# Antibody substitutions against a DUF4019 domain-containing protein

The target is a DUF4019 domain-containing protein from Pseudomonadota.

Target sequence: MTKRLFAILLLLLVTHAVHADDSEILQKVESSARSWLEFVDRGQYQESWENSSPLLRTKIPEAVWIKSLTTLRSSRGAINTRFIATAGATKSLSGFPDGDYVVLQFYTTFTGKGLILETVTLVKAADESWQVCDYVIK

Starting antibody Fv, with VH and VL each numbered sequentially: VH: EVQLVQSGAELKKPGESLKISCKASGYDFLKSHVVWVRQMPGEGLEWMGSIFPGISEPRYSLSFEGRVTFSVDKSTTTAYLQWSSLKVSDSAIYYCARRPISISSGNPLDPWGQGTLVTVSS VL: DIVMTQSPSSLSASVGDRVTITCRASQSIGDFLNWYQQKPGKAPKVLIYAASNRPSGIPSRFSGSGSGSHFTLTISSLQPEDFATYYCQEDLMNTPGTFGQGTKVEIK

Predicted starting complex, target first:
Amino acid sequence: MTKRLFAILLLLLVTHAVHADDSEILQKVESSARSWLEFVDRGQYQESWENSSPLLRTKIPEAVWIKSLTTLRSSRGAINTRFIATAGATKSLSGFPDGDYVVLQFYTTFTGKGLILETVTLVKAADESWQVCDYVIK
Amino acid sequence: EVQLVQSGAELKKPGESLKISCKASGYDFLKSHVVWVRQMPGEGLEWMGSIFPGISEPRYSLSFEGRVTFSVDKSTTTAYLQWSSLKVSDSAIYYCARRPISISSGNPLDPWGQGTLVTVSS
Amino acid sequence: DIVMTQSPSSLSASVGDRVTITCRASQSIGDFLNWYQQKPGKAPKVLIYAASNRPSGIPSRFSGSGSGSHFTLTISSLQPEDFATYYCQEDLMNTPGTFGQGTKVEIK
Repeated sequence: MTKRLFAILLLLLVTHAVHADDSEILQKVESSARSWLEFVDRGQYQESWENSSPLLRTKIPEAVWIKSLTTLRSSRGAINTRFIATAGATKSLSGFPDGDYVVLQFYTTFTGKGLILETVTLVKAADESWQVCDYVIK
Repeated sequence: EVQLVQSGAELKKPGESLKISCKASGYDFLKSHVVWVRQMPGEGLEWMGSIFPGISEPRYSLSFEGRVTFSVDKSTTTAYLQWSSLKVSDSAIYYCARRPISISSGNPLDPWGQGTLVTVSS
Repeated sequence: DIVMTQSPSSLSASVGDRVTITCRASQSIGDFLNWYQQKPGKAPKVLIYAASNRPSGIPSRFSGSGSGSHFTLTISSLQPEDFATYYCQEDLMNTPGTFGQGTKVEIK
């Protein structure tokens, strides 16, 4: 009886740890995405490129990146709110080598502007950090 | 525990308006999408679109944009699907479903409402 | 929009048979693929998520595999309660969640 009660307690602790780990991973990835997005929001497009994954920097030259973000973001004004809408993990993503990826989508509003959907893709680096490798606005 | 309970079957005529409901309970209504899915008689599942209650922002598939309206009432944790003018071709079962936000468990539609049968006939 | 194509559209099988259903996406969707089971008169139920993961309570005879644009649902030994329609669904976040047309599994 004592061993079965101990096993039940152990099972409950394991399930709590797994649940907490999922929430912790999402918080870590979202925090990394939001920190990177601050460069974009402030018009620091060179810094956004420099602080991105090598996957992004290899695919898109810095000058092309700066021009693209200037076109996409310079006319939108200040961020009003950015609200996470979806998250998902995958090991296989079109246009990228196999790896650990998280795709986040944000509903984002700008002062005096309508709602947009921002998609931020992050890859897990060797040091366990999450680095932005793709950014799309719709 | 986590439940979506839909309003009852409807018998309508072409040109009439209709608003059907999906009452959510057992989870944070503001932090998951509500998805609407159509299933015509003998047919498969069709994604109509979704609404995110936290900002009341609907997204529609191309086939349904301009045809239907999604809305929410945050105080009653209820999502709505609405037509301004029904057609016979709107006859179908309509499901609501929750799409959660999670990294490790994916984002499958879970749970589903029981469905609302809408019959539109002259 | 992403087109999801299931094969076959229907099949007849006996209890104990191994059943394989395939789903092909018109573009790569990574692991963003779900499988649902629907019995007549009932709402669909999650069977497999993220291509290969089985939710708690789903029998181990159900397995999912594949990534990118080609996916497979396998039922290793068909049971009487498995006669249903099966749907794949792409879950790629920057597109609508498109369903395959369904595969009806019937008793032979």

All structures here are modeled and all binding effects are predicted from them, not measured.

## 1. VH Gly106Gln

Is the antibody predicted to attach better after VH Gly106Gln?

Result: No, it is predicted to attach far less well, so the starting design stays. VH Gly106, in CDR-H3, makes no steady target contact, and the mutant cannot be placed reliably on the target. Contacts do not explain the loss, though glycine may allow a loop shape that glutamine disfavors.

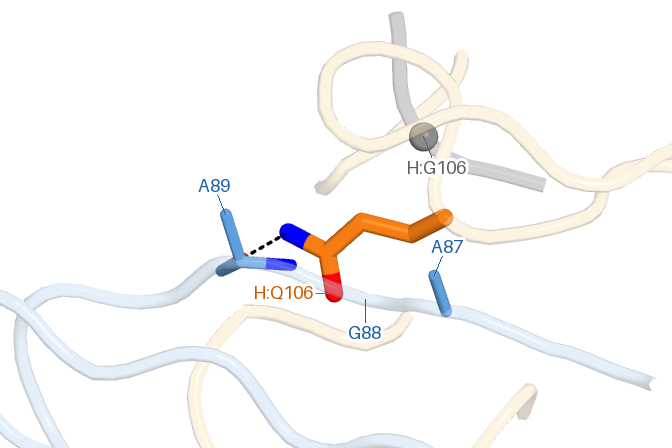
VH Gly106Gln with target Ala87, Gly88 and Ala89, showing the old residue in gray, the new one in orange and the target in blue. Here and below, any dashes link polar atoms that lie close in one sampled model; the text follows the consensus of the predictions, so the two can differ.

## 2. VL Met93Pro

Does VL Met93Pro improve predicted binding?

Result: No, it makes predicted binding far worse and is dropped. In CDR-L3, VL Met93 lies against target strand residues Thr86, Ala87, Gly88, Val103 and Gln105, and its backbone hydrogen-bonds to Gln105. The mutant has no dependable bound model. Proline's short ring probably cannot cover the same surface, and it may also bend the loop.

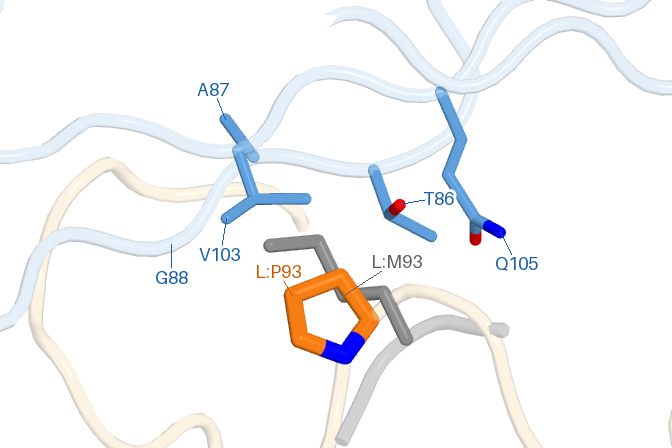
VL Met93Pro with target Thr86, Ala87, Gly88, Val103 and Gln105.

## 3. VL Phe32Leu

Is VL Phe32Leu likely to hurt the interaction?

Result: Yes, a large loss is predicted, and the starting design remains the best design so far. VL Phe32, in CDR-L1, rests on target Gly88, Thr90 and Val103. How the mutant would sit is uncertain. Because glycine leaves the target backbone uncovered, a flat ring may fit this patch better than branched leucine.

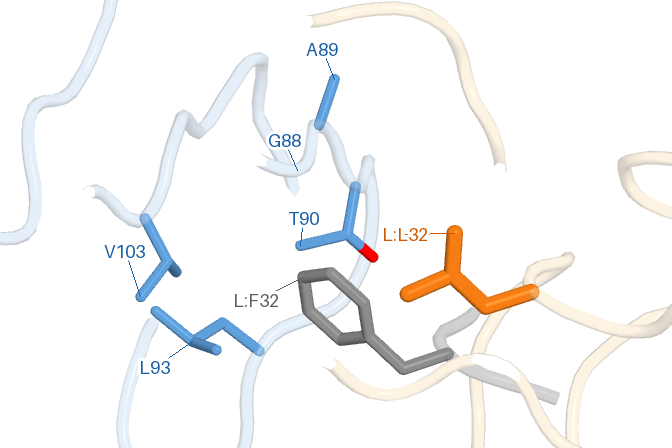
VL Phe32Leu with target Gly88, Ala89, Thr90, Leu93 and Val103.

## 4. VH Ile101Trp

Should I expect VH Ile101Trp to boost binding?

Result: Yes, a boost is predicted, and this mutant becomes the best design so far. VH Ile101, in CDR-H3, touches target Ala85, Thr86 and Ala87. Tryptophan keeps these contacts, reaches Ile84 and the helix residue Leu26, and hydrogen-bonds to the Ala85 backbone. Its indole ring offers both a broad nonpolar face and an NH donor, which plausibly explains the gain. Elsewhere, VH His33 gains a hydrogen bond to target Tyr107, and VH Arg59 meets target Leu117.

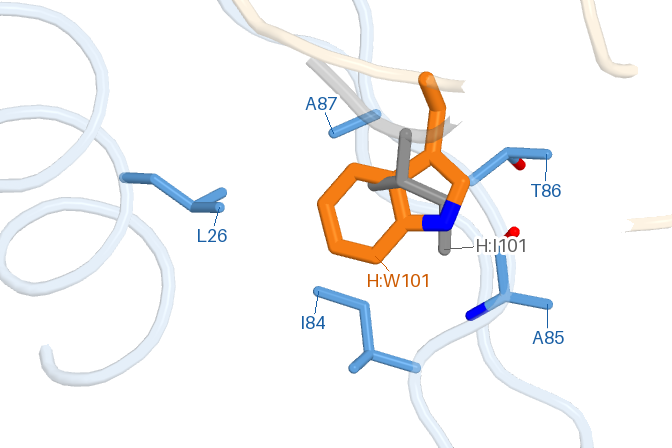
VH Ile101Trp with target Leu26 and Ile84 through Ala87.

## 5. VH Ile103Val, VL Phe32Trp and VL Met93Pro

Is binding gained or reduced with VH Ile103Val, VL Phe32Trp and VL Met93Pro together?

Result: Reduced, in the prediction, so the set is not kept. In CDR-H3, VH Val103 still touches target Ile25, Leu26 and Val102 but loses its contact and backbone hydrogen bond with Asp22. VL Trp32 trades target Ala89 for Val103. VL Pro93 retains target Val103 and Gln105, including the backbone bond, but gives up Thr86, Ala87 and Gly88. Proline is a reasonable suspect given mutant 2, although the three effects are not separated here.

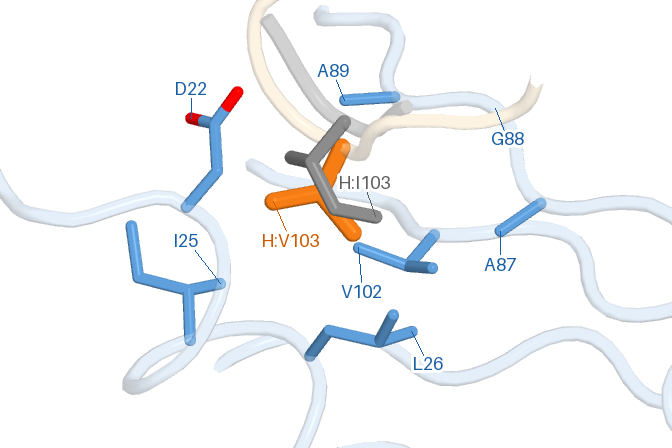
VH Ile103Val with target Asp22, Ile25, Leu26, Val102 and nearby residues.

## 6. VH Glu57His

Can I make VH Glu57His without expecting to lose binding?

Result: Yes, binding is predicted to hold about steady, and the best design so far is unchanged. At this CDR-H2 position, both glutamate and histidine lie against target Tyr107 and Leu115. Neither partner is charged, which may be why the negative charge seems dispensable.

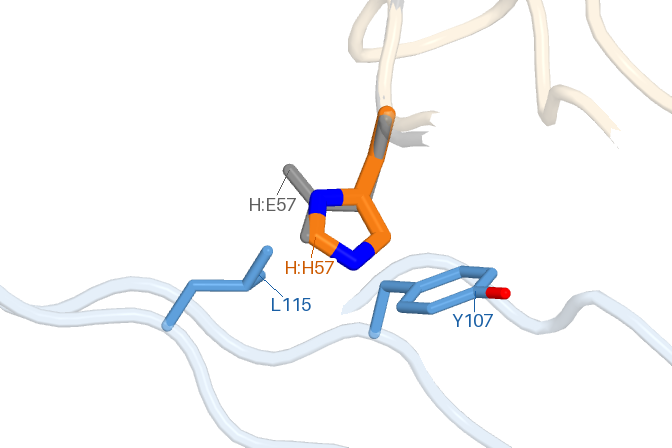
VH Glu57His with target Tyr107 and Leu115.

## 7. VL Phe32Trp

After VL Phe32Trp alone, is the antibody expected to attach better than before?

Result: Yes, it is predicted to attach better, and the substitution is carried forward with VH Trp101. Phenylalanine covers target Gly88, Ala89 and Thr90 in this background, whereas tryptophan covers Gly88, Thr90 and Val103. The gain comes even though VH Ile103 and Ser104 lose their backbone hydrogen bonds to target Asp22. Together with the leucine mutant, this suggests that the patch rewards a broad aromatic face more than simple hydrophobicity.

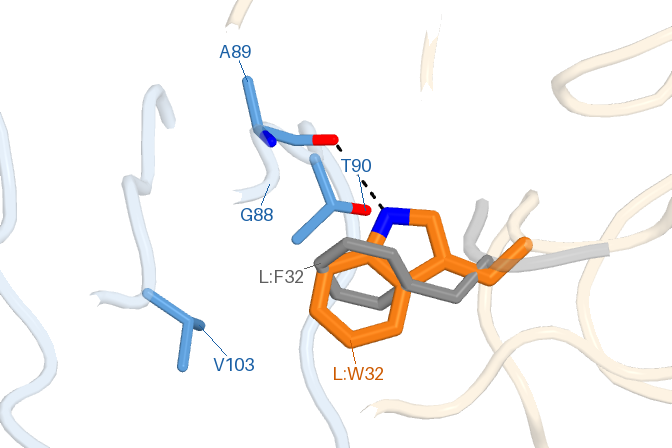
VL Phe32Trp with target Gly88, Ala89, Thr90 and Val103.

## 8. VH Trp101Ile

Does VH Trp101Ile improve predicted binding with VL Trp32 in place?

Result: No, modeled binding becomes far worse, so tryptophan stays. Isoleucine still touches target Ala85 through Ala87 but loses Leu26, Ile84 and the hydrogen bond to the Ala85 backbone. The antibody also shifts. VH His33 switches its hydrogen bond from target Tyr107 to the Ala85 backbone, and bonds from VL Asp31 to target Thr90 and from VL Asn94 to target Thr119 disappear. VH Trp101 thus appears to help position both chains.

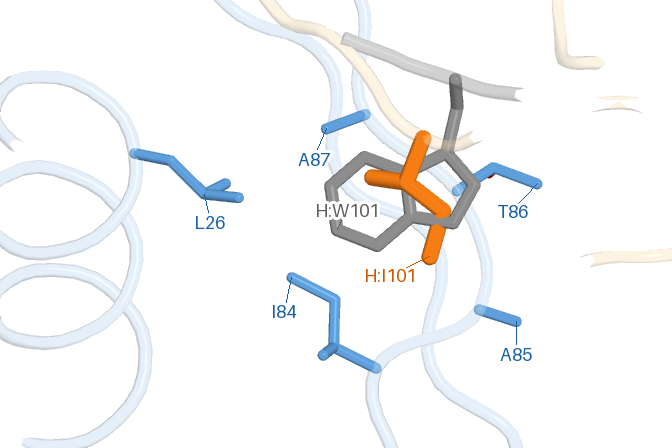
VH Trp101Ile with target Leu26 and Ile84 through Ala87.

## 9. VH Ser104Tyr

Is VH Ser104Tyr likely to harm the interaction?

Result: Yes, it is predicted to weaken it, and serine is retained. VH Ser104, in CDR-H3, hydrogen-bonds to Asp22 on the target helix. Tyrosine leans against target Asp22 and Ile25 without making that bond. Its hydroxyl probably sits too far out to meet the carboxylate, and the added surface does not seem to compensate.

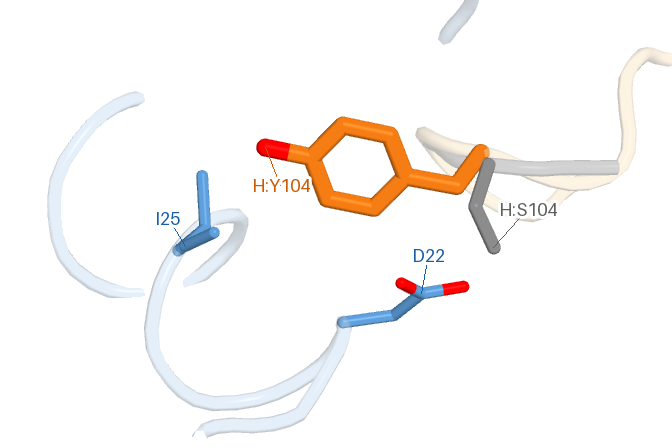
VH Ser104Tyr with target Asp22 and Ile25.

## 10. VH Ile103Val, VH Ser104Tyr and VL Met93Pro

Should I expect a boost from combining VH Ile103Val, VH Ser104Tyr and VL Met93Pro?

Result: No, expect a steep decline, and the set is discarded. Beforehand, VH Ile103 touches target Leu26 and Val102, VH Ser104 bonds to target Asp22, and VL Met93 covers target Thr86, Ala87, Val103 and Gln105. The mutant's placement is too uncertain to assign new contacts. The tyrosine and proline each lower predicted binding alone, so both may contribute.

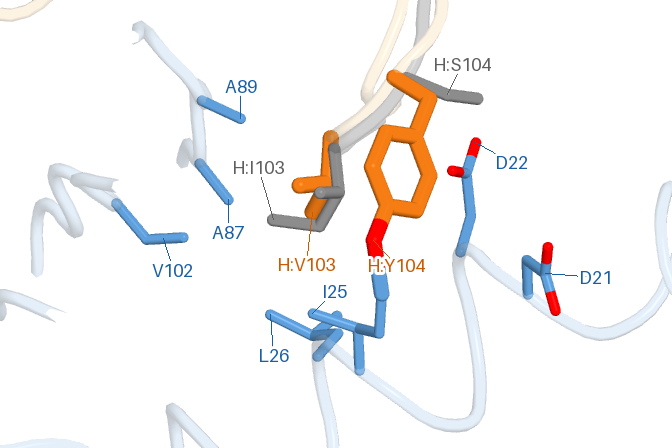
VH Ile103Val and VH Ser104Tyr with target residues including Asp22, Ile25, Leu26 and Val102.

## 11. VH Gly54Leu, VH Glu57His and VH Ile103Val

Is binding gained or reduced with VH Gly54Leu, VH Glu57His and VH Ile103Val?

Result: Gained, according to the prediction, and all three enter the best design so far. In CDR-H2, VH Leu54 reaches target Phe83, whereas glycine has no steady contact. VH His57 keeps target Tyr107 and Leu115. VH Val103 keeps target Val102 and loses Leu26, but now touches Asp22 and bonds to it through its own backbone. VH Ser104 also regains its backbone bond to target Asp22, while VH Arg59 comes near target Lys138, a potentially repulsive pairing. The new nonpolar contact with Phe83 is a plausible contributor, but no single substitution can be credited.

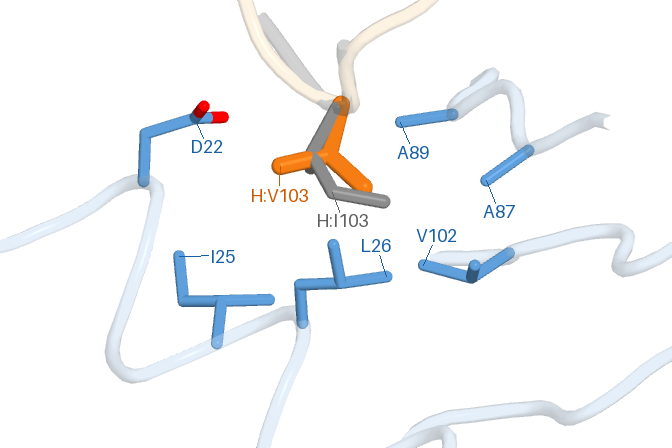
VH Ile103Val with target Asp22, Ile25, Leu26, Ala87, Ala89 and Val102.

## 12. VL Asn94Gly

Can I introduce VL Asn94Gly without giving up predicted binding?

Result: Yes, it is expected to stay about level, though the substitution is not adopted. VL Asn94, in CDR-L3, hydrogen-bonds to target Gln105 and Thr119 and, through its backbone, to Lys138. Glycine only grazes Gln105 and Lys138, and VL Met93 loses its backbone bond to target Gln105. Two changes may offset these losses: VH Arg99 gains a hydrogen bond to target Thr86, and VH Arg59 no longer sits close to target Lys138.

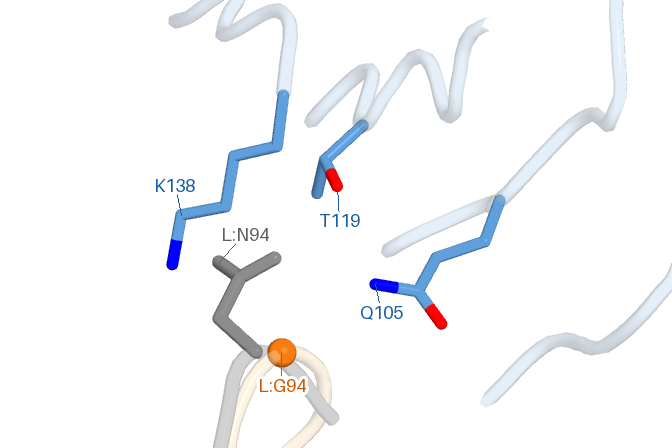
VL Asn94Gly with target Gln105, Thr119 and Lys138.

## 13. VH Ser104Tyr, VH Gly106Gln and VL Gly30Asn

Is the antibody predicted to attach better after VH Ser104Tyr, VH Gly106Gln and VL Gly30Asn?

Result: No, it is predicted to attach far less well, and none is kept. VH Tyr104 touches target Asp22 and Ile25 but forfeits serine's side-chain and backbone bonds to Asp22. VH Gln106 bonds to the target Ala89 backbone. In CDR-L1, VL Gly30 only brushes target Ser92, whereas asparagine meets target Leu93 and bonds to the backbone of loop residue Ser94. Meanwhile, VH Trp101 loses its bond to target Ala85. The new contacts apparently fail to repay these losses, consistent with both VH substitutions faring poorly alone.

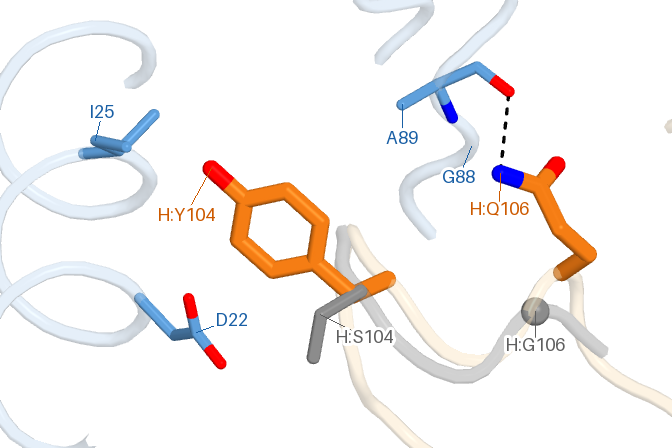
VH Ser104Tyr and VH Gly106Gln with target Asp22, Ile25, Gly88 and Ala89.

## 14. VH Val103Tyr

Does VH Val103Tyr improve predicted binding?

Result: Yes, predicted binding improves, making this the best design so far. Valine touches target Asp22 and Val102. Tyrosine gives up the backbone bond to Asp22 but keeps both contacts and adds target Ile25, Leu26, Ala89 and Trp130. Its ring seems to fill a largely nonpolar space between helix and strands more completely than valine or isoleucine does.

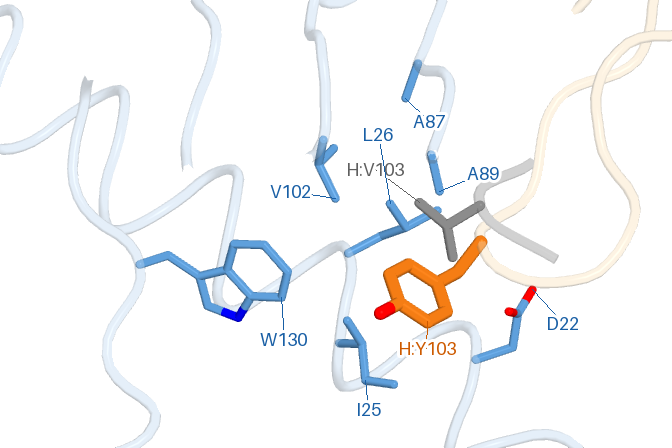
VH Val103Tyr with target Asp22, Ile25, Leu26, Ala87, Ala89, Val102 and Trp130.

## 15. VH Trp101Ile

With VH Tyr103 present, is VH Trp101Ile likely to hurt the interaction?

Result: Yes, the predicted loss is large, and tryptophan is kept. Isoleucine touches only target Ala85 and Thr86, losing Leu26, Ile84, Ala87 and the bond to the Ala85 backbone. VH Ser104 loses a bond to target Asp22, as does the VL Asn94 backbone to target Lys138. VH His33 and VL Trp32 gain bonds to the target backbone at Ala85 and Ala89, respectively, and VH Arg59 is no longer near target Lys138. Neither these changes nor the nearby tyrosine appears to replace the indole.

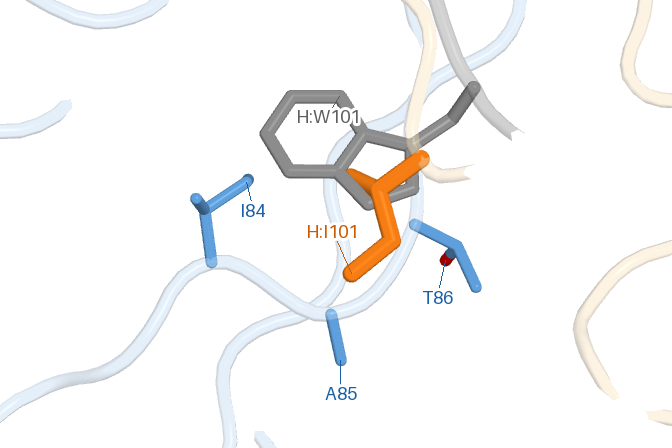
VH Trp101Ile with target Ile84, Ala85 and Thr86, the old binder overlaid on the new pose.

## What this target wants from a binder

The best design overall is mutant 14, predicted to bind far better than the start and with a confidently modeled interface. It carries VH Gly54Leu, Glu57His, Ile101Trp and Ile103Tyr, plus VL Phe32Trp.

Final sequence: VH: EVQLVQSGAELKKPGESLKISCKASGYDFLKSHVVWVRQMPGEGLEWMGSIFPLISHPRYSLSFEGRVTFSVDKSTTTAYLQWSSLKVSDSAIYYCARRPWSYSSGNPLDPWGQGTLVTVSS VL: DIVMTQSPSSLSASVGDRVTITCRASQSIGDWLNWYQQKPGKAPKVLIYAASNRPSGIPSRFSGSGSGSHFTLTISSLQPEDFATYYCQEDLMNTPGTFGQGTKVEIK

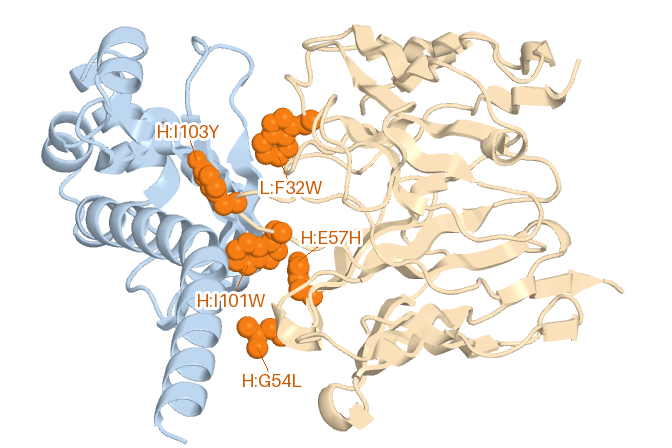
The final complex, with the target in pale blue, the binder in pale orange and side chains that differ from the start as orange spheres.

The predictions favor large aromatic side chains at three positions. VH Trp101 spans the target's Ile84 to Ala87 strand and Leu26 while bonding to the strand's backbone. VH Tyr103 fits between helix and strands, and VL Trp32 covers target Gly88 and Thr90.

Around these, they favor small, polar VH Ser104 for target Asp22, glycine at VH 106, and long, flexible VL Met93 across the strands. In CDR-H2, nonpolar VH Phe52, Leu54 and Ile55 together cover target Phe83, Tyr107 and Leu115, though leucine's own benefit is not isolated. VH 57 accepts glutamate or histidine, and VL 94 accepts asparagine or glycine.

The predictions disfavor isoleucine at VH 101, leucine at VL 32, proline at VL 93, tyrosine at VH 104 and glutamine at VH 106. Added bulk appears most useful where it meets nonpolar target surface and leaves VH Ser104 bonded to target Asp22.